The target was Secretion system C-terminal sorting domain-containing protein.

Target sequence: MKHLYLILLFFISTMAFSQQKTSAGEIEGLSVYPNPVTNGKVFIKTKDNSPKKIMIFDVFGGSLLETTILGSELNLGNLDAGVYMIRIFEKDKVATRKLIVK

Starting binder sequence: DLEAIYAIVREISVEIIVNSDDDEIAEKVFEIYMAIKDIIQKAESENGDGKLSESELAALKTLLAALTTIIEEYREEKKKNQ

Here is the predicted structure of the unmutated complex.
């Protein structure tokens, strides 16, 4: 059992590293600011500047906001101060960023 | 059992997400945590006797292995910050 686990880890590590190097999910030029956010408004800039689907989650994975923005401005509303995760979809790419709200 | 695994994974993942100074580590952990959560919650909620299919179990094992790797990255980060 433990020997099989070690073999699986080795095999999985090799595949995962190879897949990671393609970076197919990386959004070029992605910038999310300000971070920390103090006024309930965040800007999401990318090189392509295409329509973006945005999802915001709490740290437990609860979905708090899901919207599509055409420009770069995202209004967070009245989110409590804390740590959040933002998932950004643009074209066929996805990125995740840690967002701090003050 | 699946609930015990989920509880441990959730606790460790939240600690890393909140406390890591390396946003890339936090981002990786979150995505792995969300994938694990999805597998376990589907097993519990739909046709749920709490059992995973063979493919779901393999996916869970893969995700746990990936999480272990990132936990080591987090521990190395904390050594540097002490």
């Amino acid at each position: 059992m433990k020997h099989l686990y070690l073999i699986l880890l080795f095999f999985i590590s090799t595949m995962a590293f190879s897949q990671q190097k393609t970076s197919a999910g990386e959004i070029e030029g992605l910038s999310v600011y300000p971070n920390p956010v103090t006024n309930g408004k965040v800007f999401i800039k990318t090189k392509d500047n295409s329509p973006k689907k945005i999802m915001i989650f709490d740290v437990f994975g609860g979905s708090l906001l899901e919207t599509t923005i055409l420009g770069s401005e995202l209004n967070l509303g009245n989110l409590d101060a804390g740590v959040y995760m933002i998932r950004i979809f643009e074209k066929d790419k996805v990125a995740t960023r840690k967002l701090i709200v003050k | 059992d699946l609930e015990a695994i989920y509880a441990i994974v959730r606790e460790i993942s939240v600690e890393i997400i909140v406390n890591s100074d390396d946003d890339e580590i936090a981002e990786k952990v979150f995505e792995i945590y969300m994938a694990i959560k999805d597998i376990i919650q589907k097993a519990e909620s739909e046709n749920g006797d709490g059992k995973l299919s063979e493919s779901e179990l393999a996916a869970l094992k893969t995700l746990l292995a990936a999480l272990t790797t990132i936990i080591e990255e987090y521990r190395e980060e904390k050594k540097k910050n002490q």

All structures and binding outcomes here were computed predictions, with no affinity measurements behind them.

## Design 1

According to the prediction, p.Lys28Arg + p.Tyr33Phe left the binder about as good at holding the target, so the starting sequence remained the running best. In helix 2, Phe33 still packed against target Phe60 but lacked the hydroxyl that had hydrogen-bonded to its backbone. Arg28 lay near the like-charged target Lys21. As the pose shifted, binder Glu27 gained a backbone hydrogen bond to target Lys98, while binder Val18 lost one and Ile17 left target Met85.

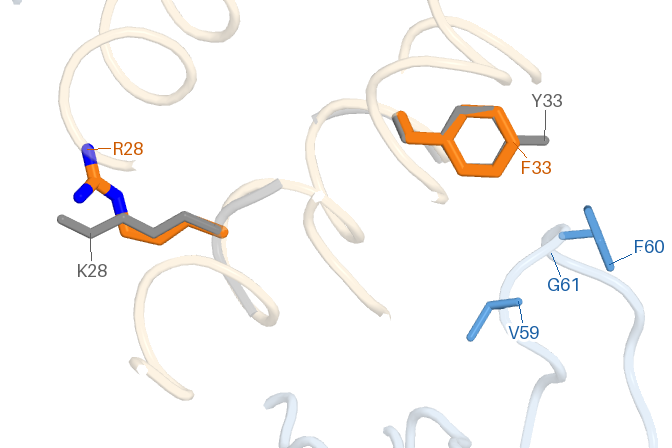
Substitutions p.Lys28Arg + p.Tyr33Phe, with old side chains gray, new ones orange and target Val59, Phe60 and Gly61 blue. Each close-up shows one of several predicted models, with close polar atoms joined by dashes; the description keeps to bonds found in a majority of the models.

## Design 2

Introducing p.Asp23Gly + p.Tyr33Arg lowered predicted binding, and the pair was dropped. In helix 2, Asp23 had rested against target Lys98, and Tyr33 against target Phe60. No reliable pose emerged. Lost aromatic packing or a helix loosened by glycine could have been responsible.

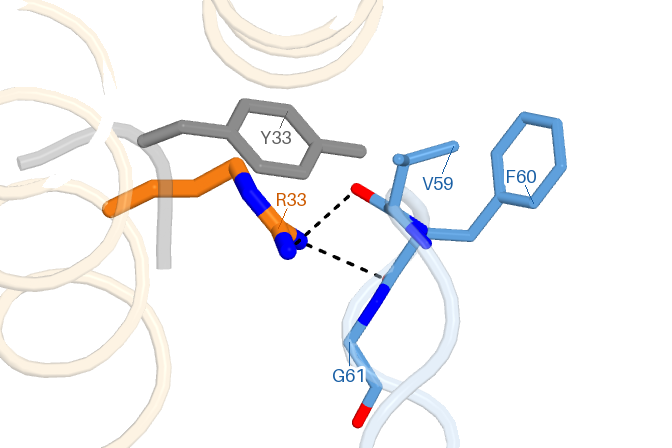
Substitution p.Tyr33Arg with target Val59, Phe60 and Gly61.

## Design 3

The substitution p.Val14Ala was an upgrade to modelled binding and became the running best. In helix 1, valine had touched target Val59 and Phe60, whereas alanine touched only Phe60 in a shifted pose. The smaller, helix-favoring side chain may have seated more easily against this hydrophobic loop.

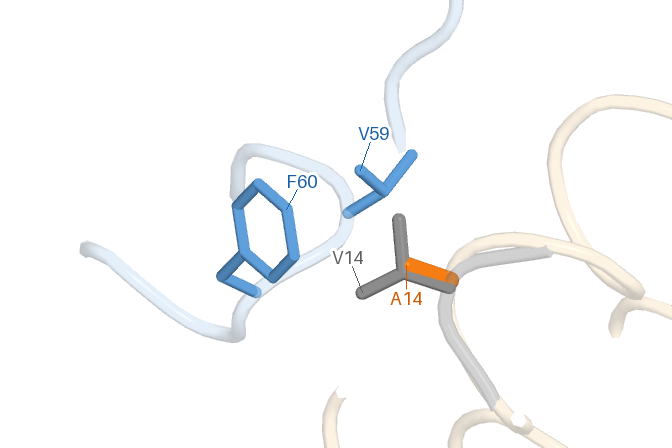
Substitution p.Val14Ala with target Val59 and Phe60.

## Design 4

With p.Glu31Trp + p.Lys61Tyr, predicted affinity fell, and neither was kept. Glu31 in helix 2 had formed a salt bridge with target Arg87 and a hydrogen bond with target Thr96; uncharged tryptophan merely grazed Arg87. Losing that polar pairing was a plausible cause, although binder position 61 also lost contact with target Met15, and binder Asp23 with target Lys98.

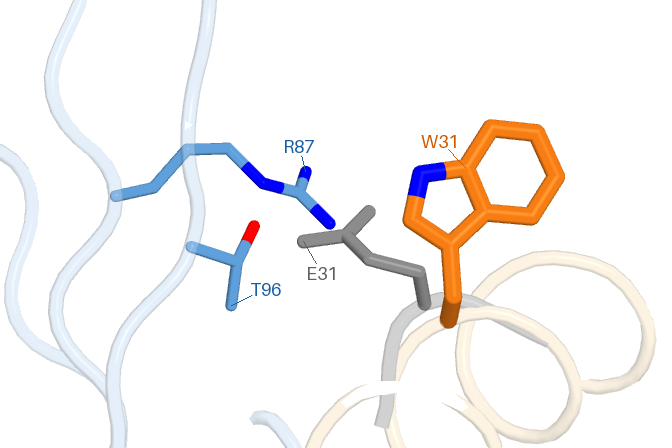
Substitution p.Glu31Trp with target Arg87 and Thr96.

## Design 5

Set against the running best, p.Ala26Arg was far inferior in computed binding and was discarded. Ala26 in helix 2 had lightly touched target Met85 and Lys98, and the variant had no dependable pose. A long, positive side chain probably fitted poorly in a tight space beside a lysine.

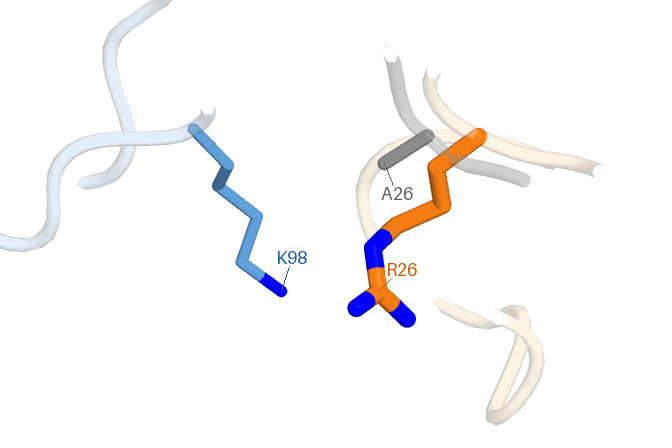
Substitution p.Ala26Arg with target Lys98.

## Design 6

According to the prediction, p.Lys37Arg + p.Arg75Lys made the binder no better or worse at holding the target, and the running best stood. Lys37 in helix 2 had only brushed target Phe60 and Gly61; arginine hydrogen-bonded to the Gly61 backbone without evident benefit. Binder position 75 had no stable target contact either way.

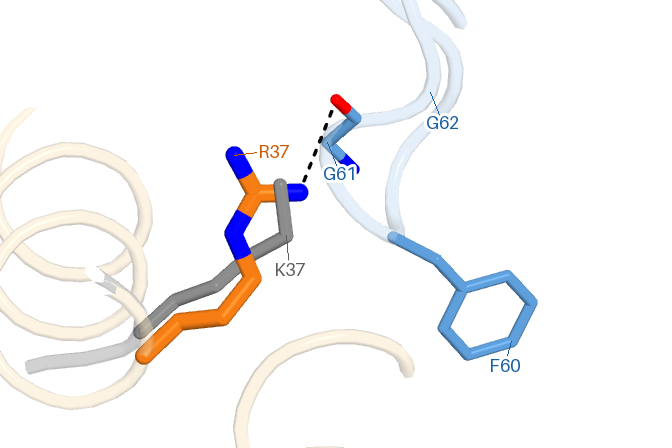
Substitution p.Lys37Arg with target Phe60, Gly61 and Gly62.

## Design 7

Introducing p.Arg75Lys alone left predicted binding essentially intact, and it was not adopted. The exchange preserved a positive charge in helix 3, where neither residue consistently engaged the target.

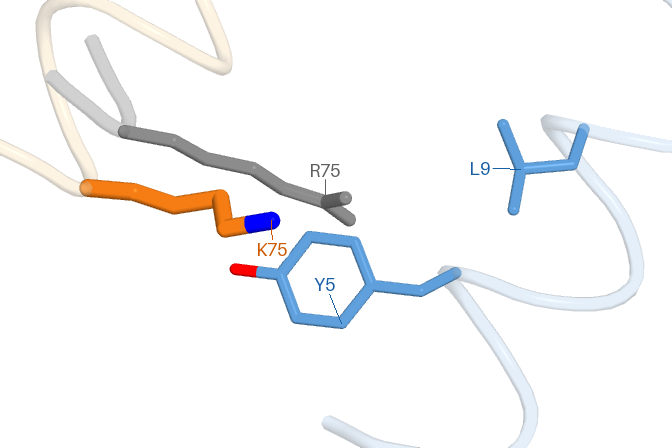
Substitution p.Arg75Lys with target Tyr5 and Leu9.

## Design 8

The pair p.Ile17Val + p.Leu57Arg was an upgrade to computed binding and joined Ala14 in the running best. Like isoleucine, Val17 in helix 1 packed against target Val59 and Met85 and made a backbone hydrogen bond with target Lys98. Binder position 57, in helix 3, remained without lasting contact. The pose moved, but the contacts did not explain the gain or assign it to either substitution.

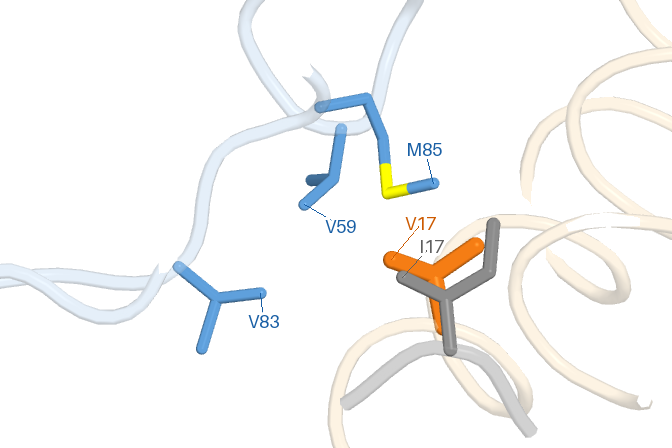
Substitution p.Ile17Val with target Val59, Val83 and Met85.

## Design 9

With p.Ala65Pro, predicted affinity stayed about where it was, and the running best was retained. Ala65 in helix 3 had packed against target Met15, a contact proline lost. Since proline also tends to disrupt helices, this region appeared to contribute little.

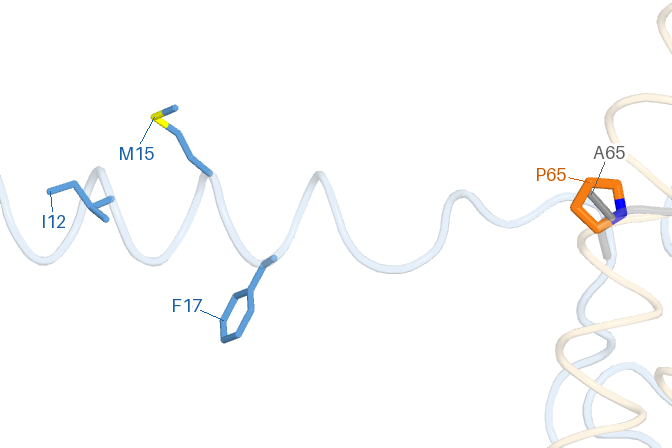
Substitution p.Ala65Pro with target Ile12, Met15 and Phe17.

## Design 10

Compared with the running best, p.Met34Ser + p.Ala66Leu was far inferior in modelled binding and was rejected. Met34 in helix 2 had covered target Phe57 and Gly61, whereas the small, polar serine only skimmed target Arg87. Binder position 66 made no persistent contact before or after, so lost hydrophobic packing was the likelier cause. New backbone hydrogen bonds, from binder Val18 to target Lys98 and binder Lys37 to target Gly61, did not compensate.

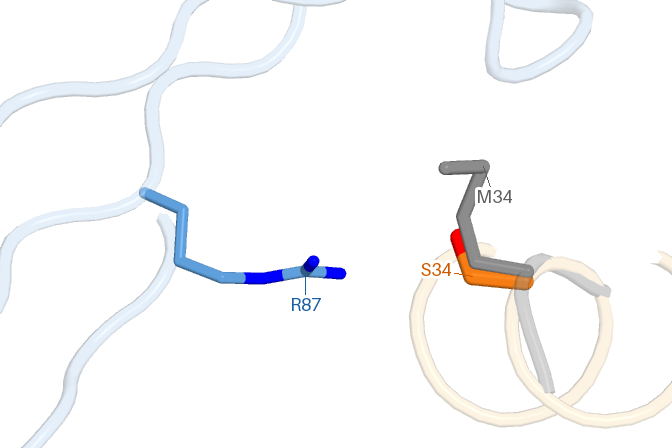
Substitution p.Met34Ser with target Arg87.

## Design 11

According to the prediction, p.Phe30Pro made the binder far worse at holding the target, and it was not kept. Phe30 in helix 2 had packed against target Phe57, Gly61 and Met85; with proline, no trustworthy pose was found. Removing the ring probably emptied this hydrophobic patch, and proline may also have distorted the helix.

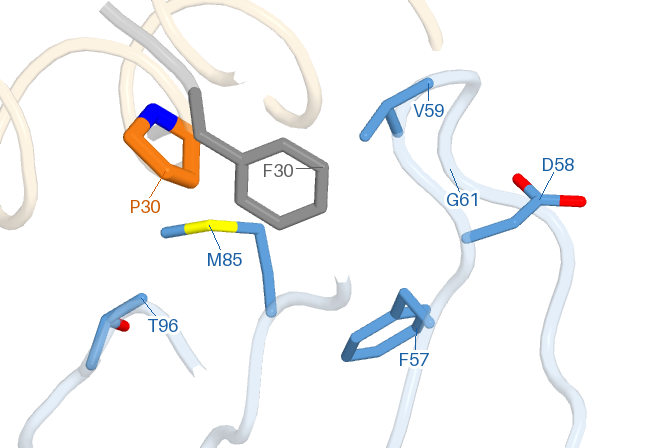
Substitution p.Phe30Pro with target residues including Phe57, Gly61 and Met85.

## Design 12

Introducing p.Thr69Val left computed binding roughly unchanged, and the running best stood. The substitution exchanged a hydroxyl for a methyl group in helix 3, and neither side chain held a target contact.

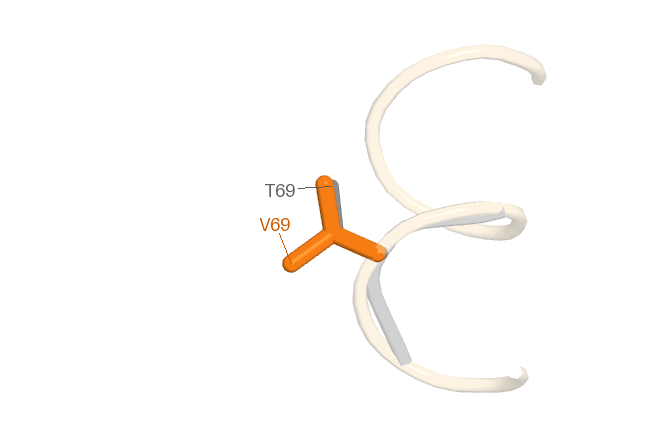
Substitution p.Thr69Val, with no target residue close enough to be drawn.

## Design 13

The pair p.Phe30Ala + p.Thr69Phe was a large downgrade to predicted binding and was discarded. No reliable pose remained. Alanine suits helices but is too short to replace the ring's packing on target Phe57, Gly61 and Met85. Together with design 11, this suggested that the ring itself mattered, although an effect of binder Phe69 could not be excluded.

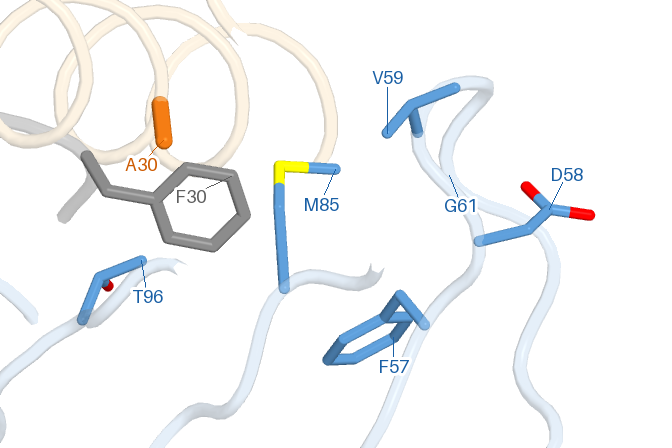
Substitution p.Phe30Ala with target residues including Phe57, Gly61 and Met85.

## Design 14

With p.Thr69Leu, modelled affinity held about level, and leucine was not adopted. Although larger and more hydrophobic than threonine, it likewise found no stable partner on the target.

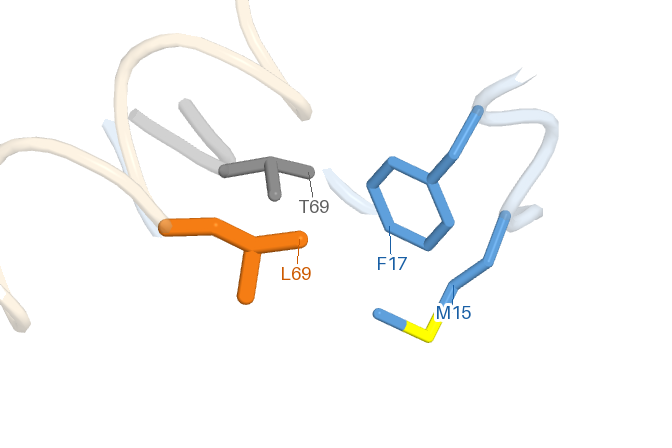
Substitution p.Thr69Leu with target Met15 and Phe17.

## Design 15

The p.Val17Leu + p.Thr68Asp variant was practically indistinguishable in predicted binding from the running best, which stayed in place. Leu17 preserved the packing on target Val59 and Met85 and the backbone hydrogen bond with target Lys98. In helix 3, the charged Asp68 gave up threonine's contacts with target Ile12 and Ser13 at no apparent net cost.

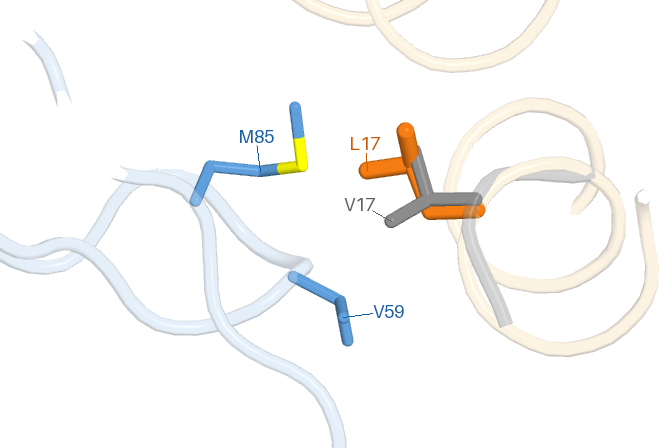
Substitution p.Val17Leu with target Val59 and Met85.

## Design 16

According to the prediction, p.Asp23Glu left the binder's hold on the target much the same, and it was not carried forward. The longer acidic side chain lost aspartate's contact with target Lys98. Binder Val18 gained a backbone hydrogen bond to that lysine in the shifted pose, perhaps offsetting the loss.

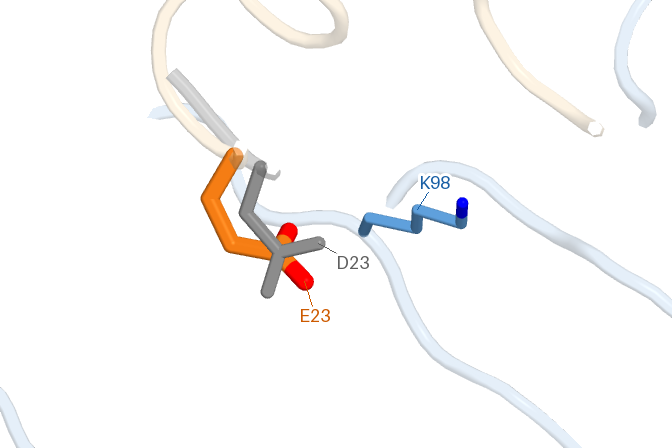
Substitution p.Asp23Glu with target Lys98.

## Design 17

Introducing p.Asp1Gly + p.Ile8Lys raised predicted binding, and both were kept. Ile8 in helix 1 had marginally touched target Tyr5, while Lys8 and both versions of the binder's first residue made no sustained contact. The pair reduced the binder's negative charge and the pose shifted, but the contacts offered no explanation for the gain.

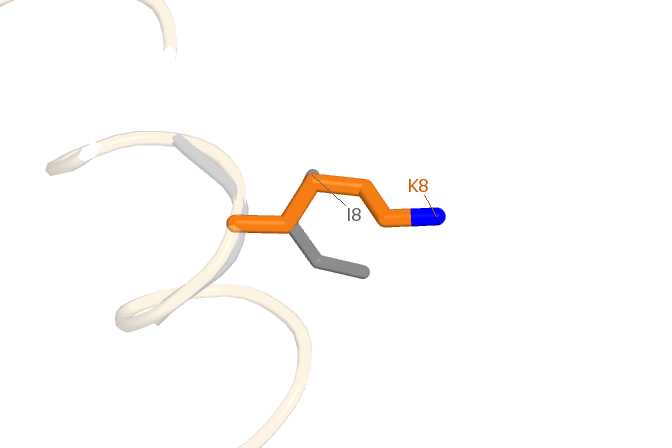
Substitution p.Ile8Lys, with no target residue close enough to be drawn.

## Overall best and target preferences

Design 17 was the overall best, carrying p.Asp1Gly + p.Ile8Lys + p.Val14Ala + p.Ile17Val + p.Leu57Arg. Its predicted binding was far better than that of the starting sequence, and its interface was modelled with confidence.

Final binder sequence: GLEAIYAKVREISAEIVVNSDDDEIAEKVFEIYMAIKDIIQKAESENGDGKLSESERAALKTLLAALTTIIEEYREEKKKNQ

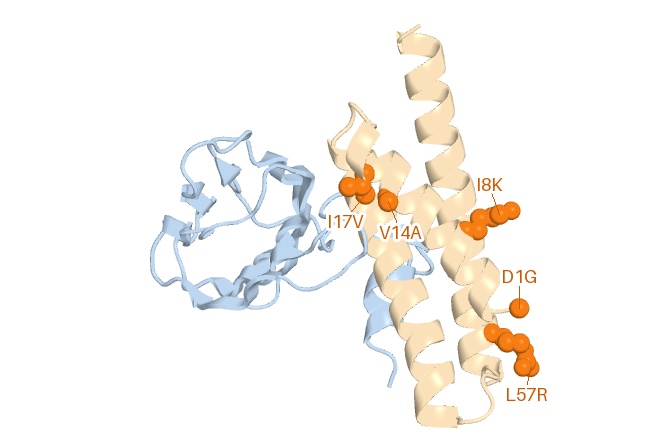
The final complex, with the target pale blue, the binder pale orange and side chains that differ from the start as orange spheres.

The predictions favored hydrophobic coverage of the target's Phe57–Gly61 segment and Met85 by binder helices 1 and 2. This meant an aromatic ring at binder position 30 and probably a long nonpolar side chain at 34. Alanine was preferred to valine at 14, an aliphatic residue suited 17, and tyrosine or phenylalanine served at 33, which joined Arg10 in packing on target Phe60.

Polar contacts complemented this patch. An acidic residue at binder position 31 paired with target Arg87 and Thr96, binder Glu27 lay against target Met85, Thr96 and Arg97, and binder Val17, Val18 and Ser20 made backbone hydrogen bonds with target Lys98. Helix 3 contacts appeared dispensable.

The predictions argued most directly against arginine in place of the small binder Ala26 and against proline at 30. With less certainty, because the substitutions came in pairs, they also disfavored alanine at 30, tryptophan at 31, arginine at 33 and serine at 34.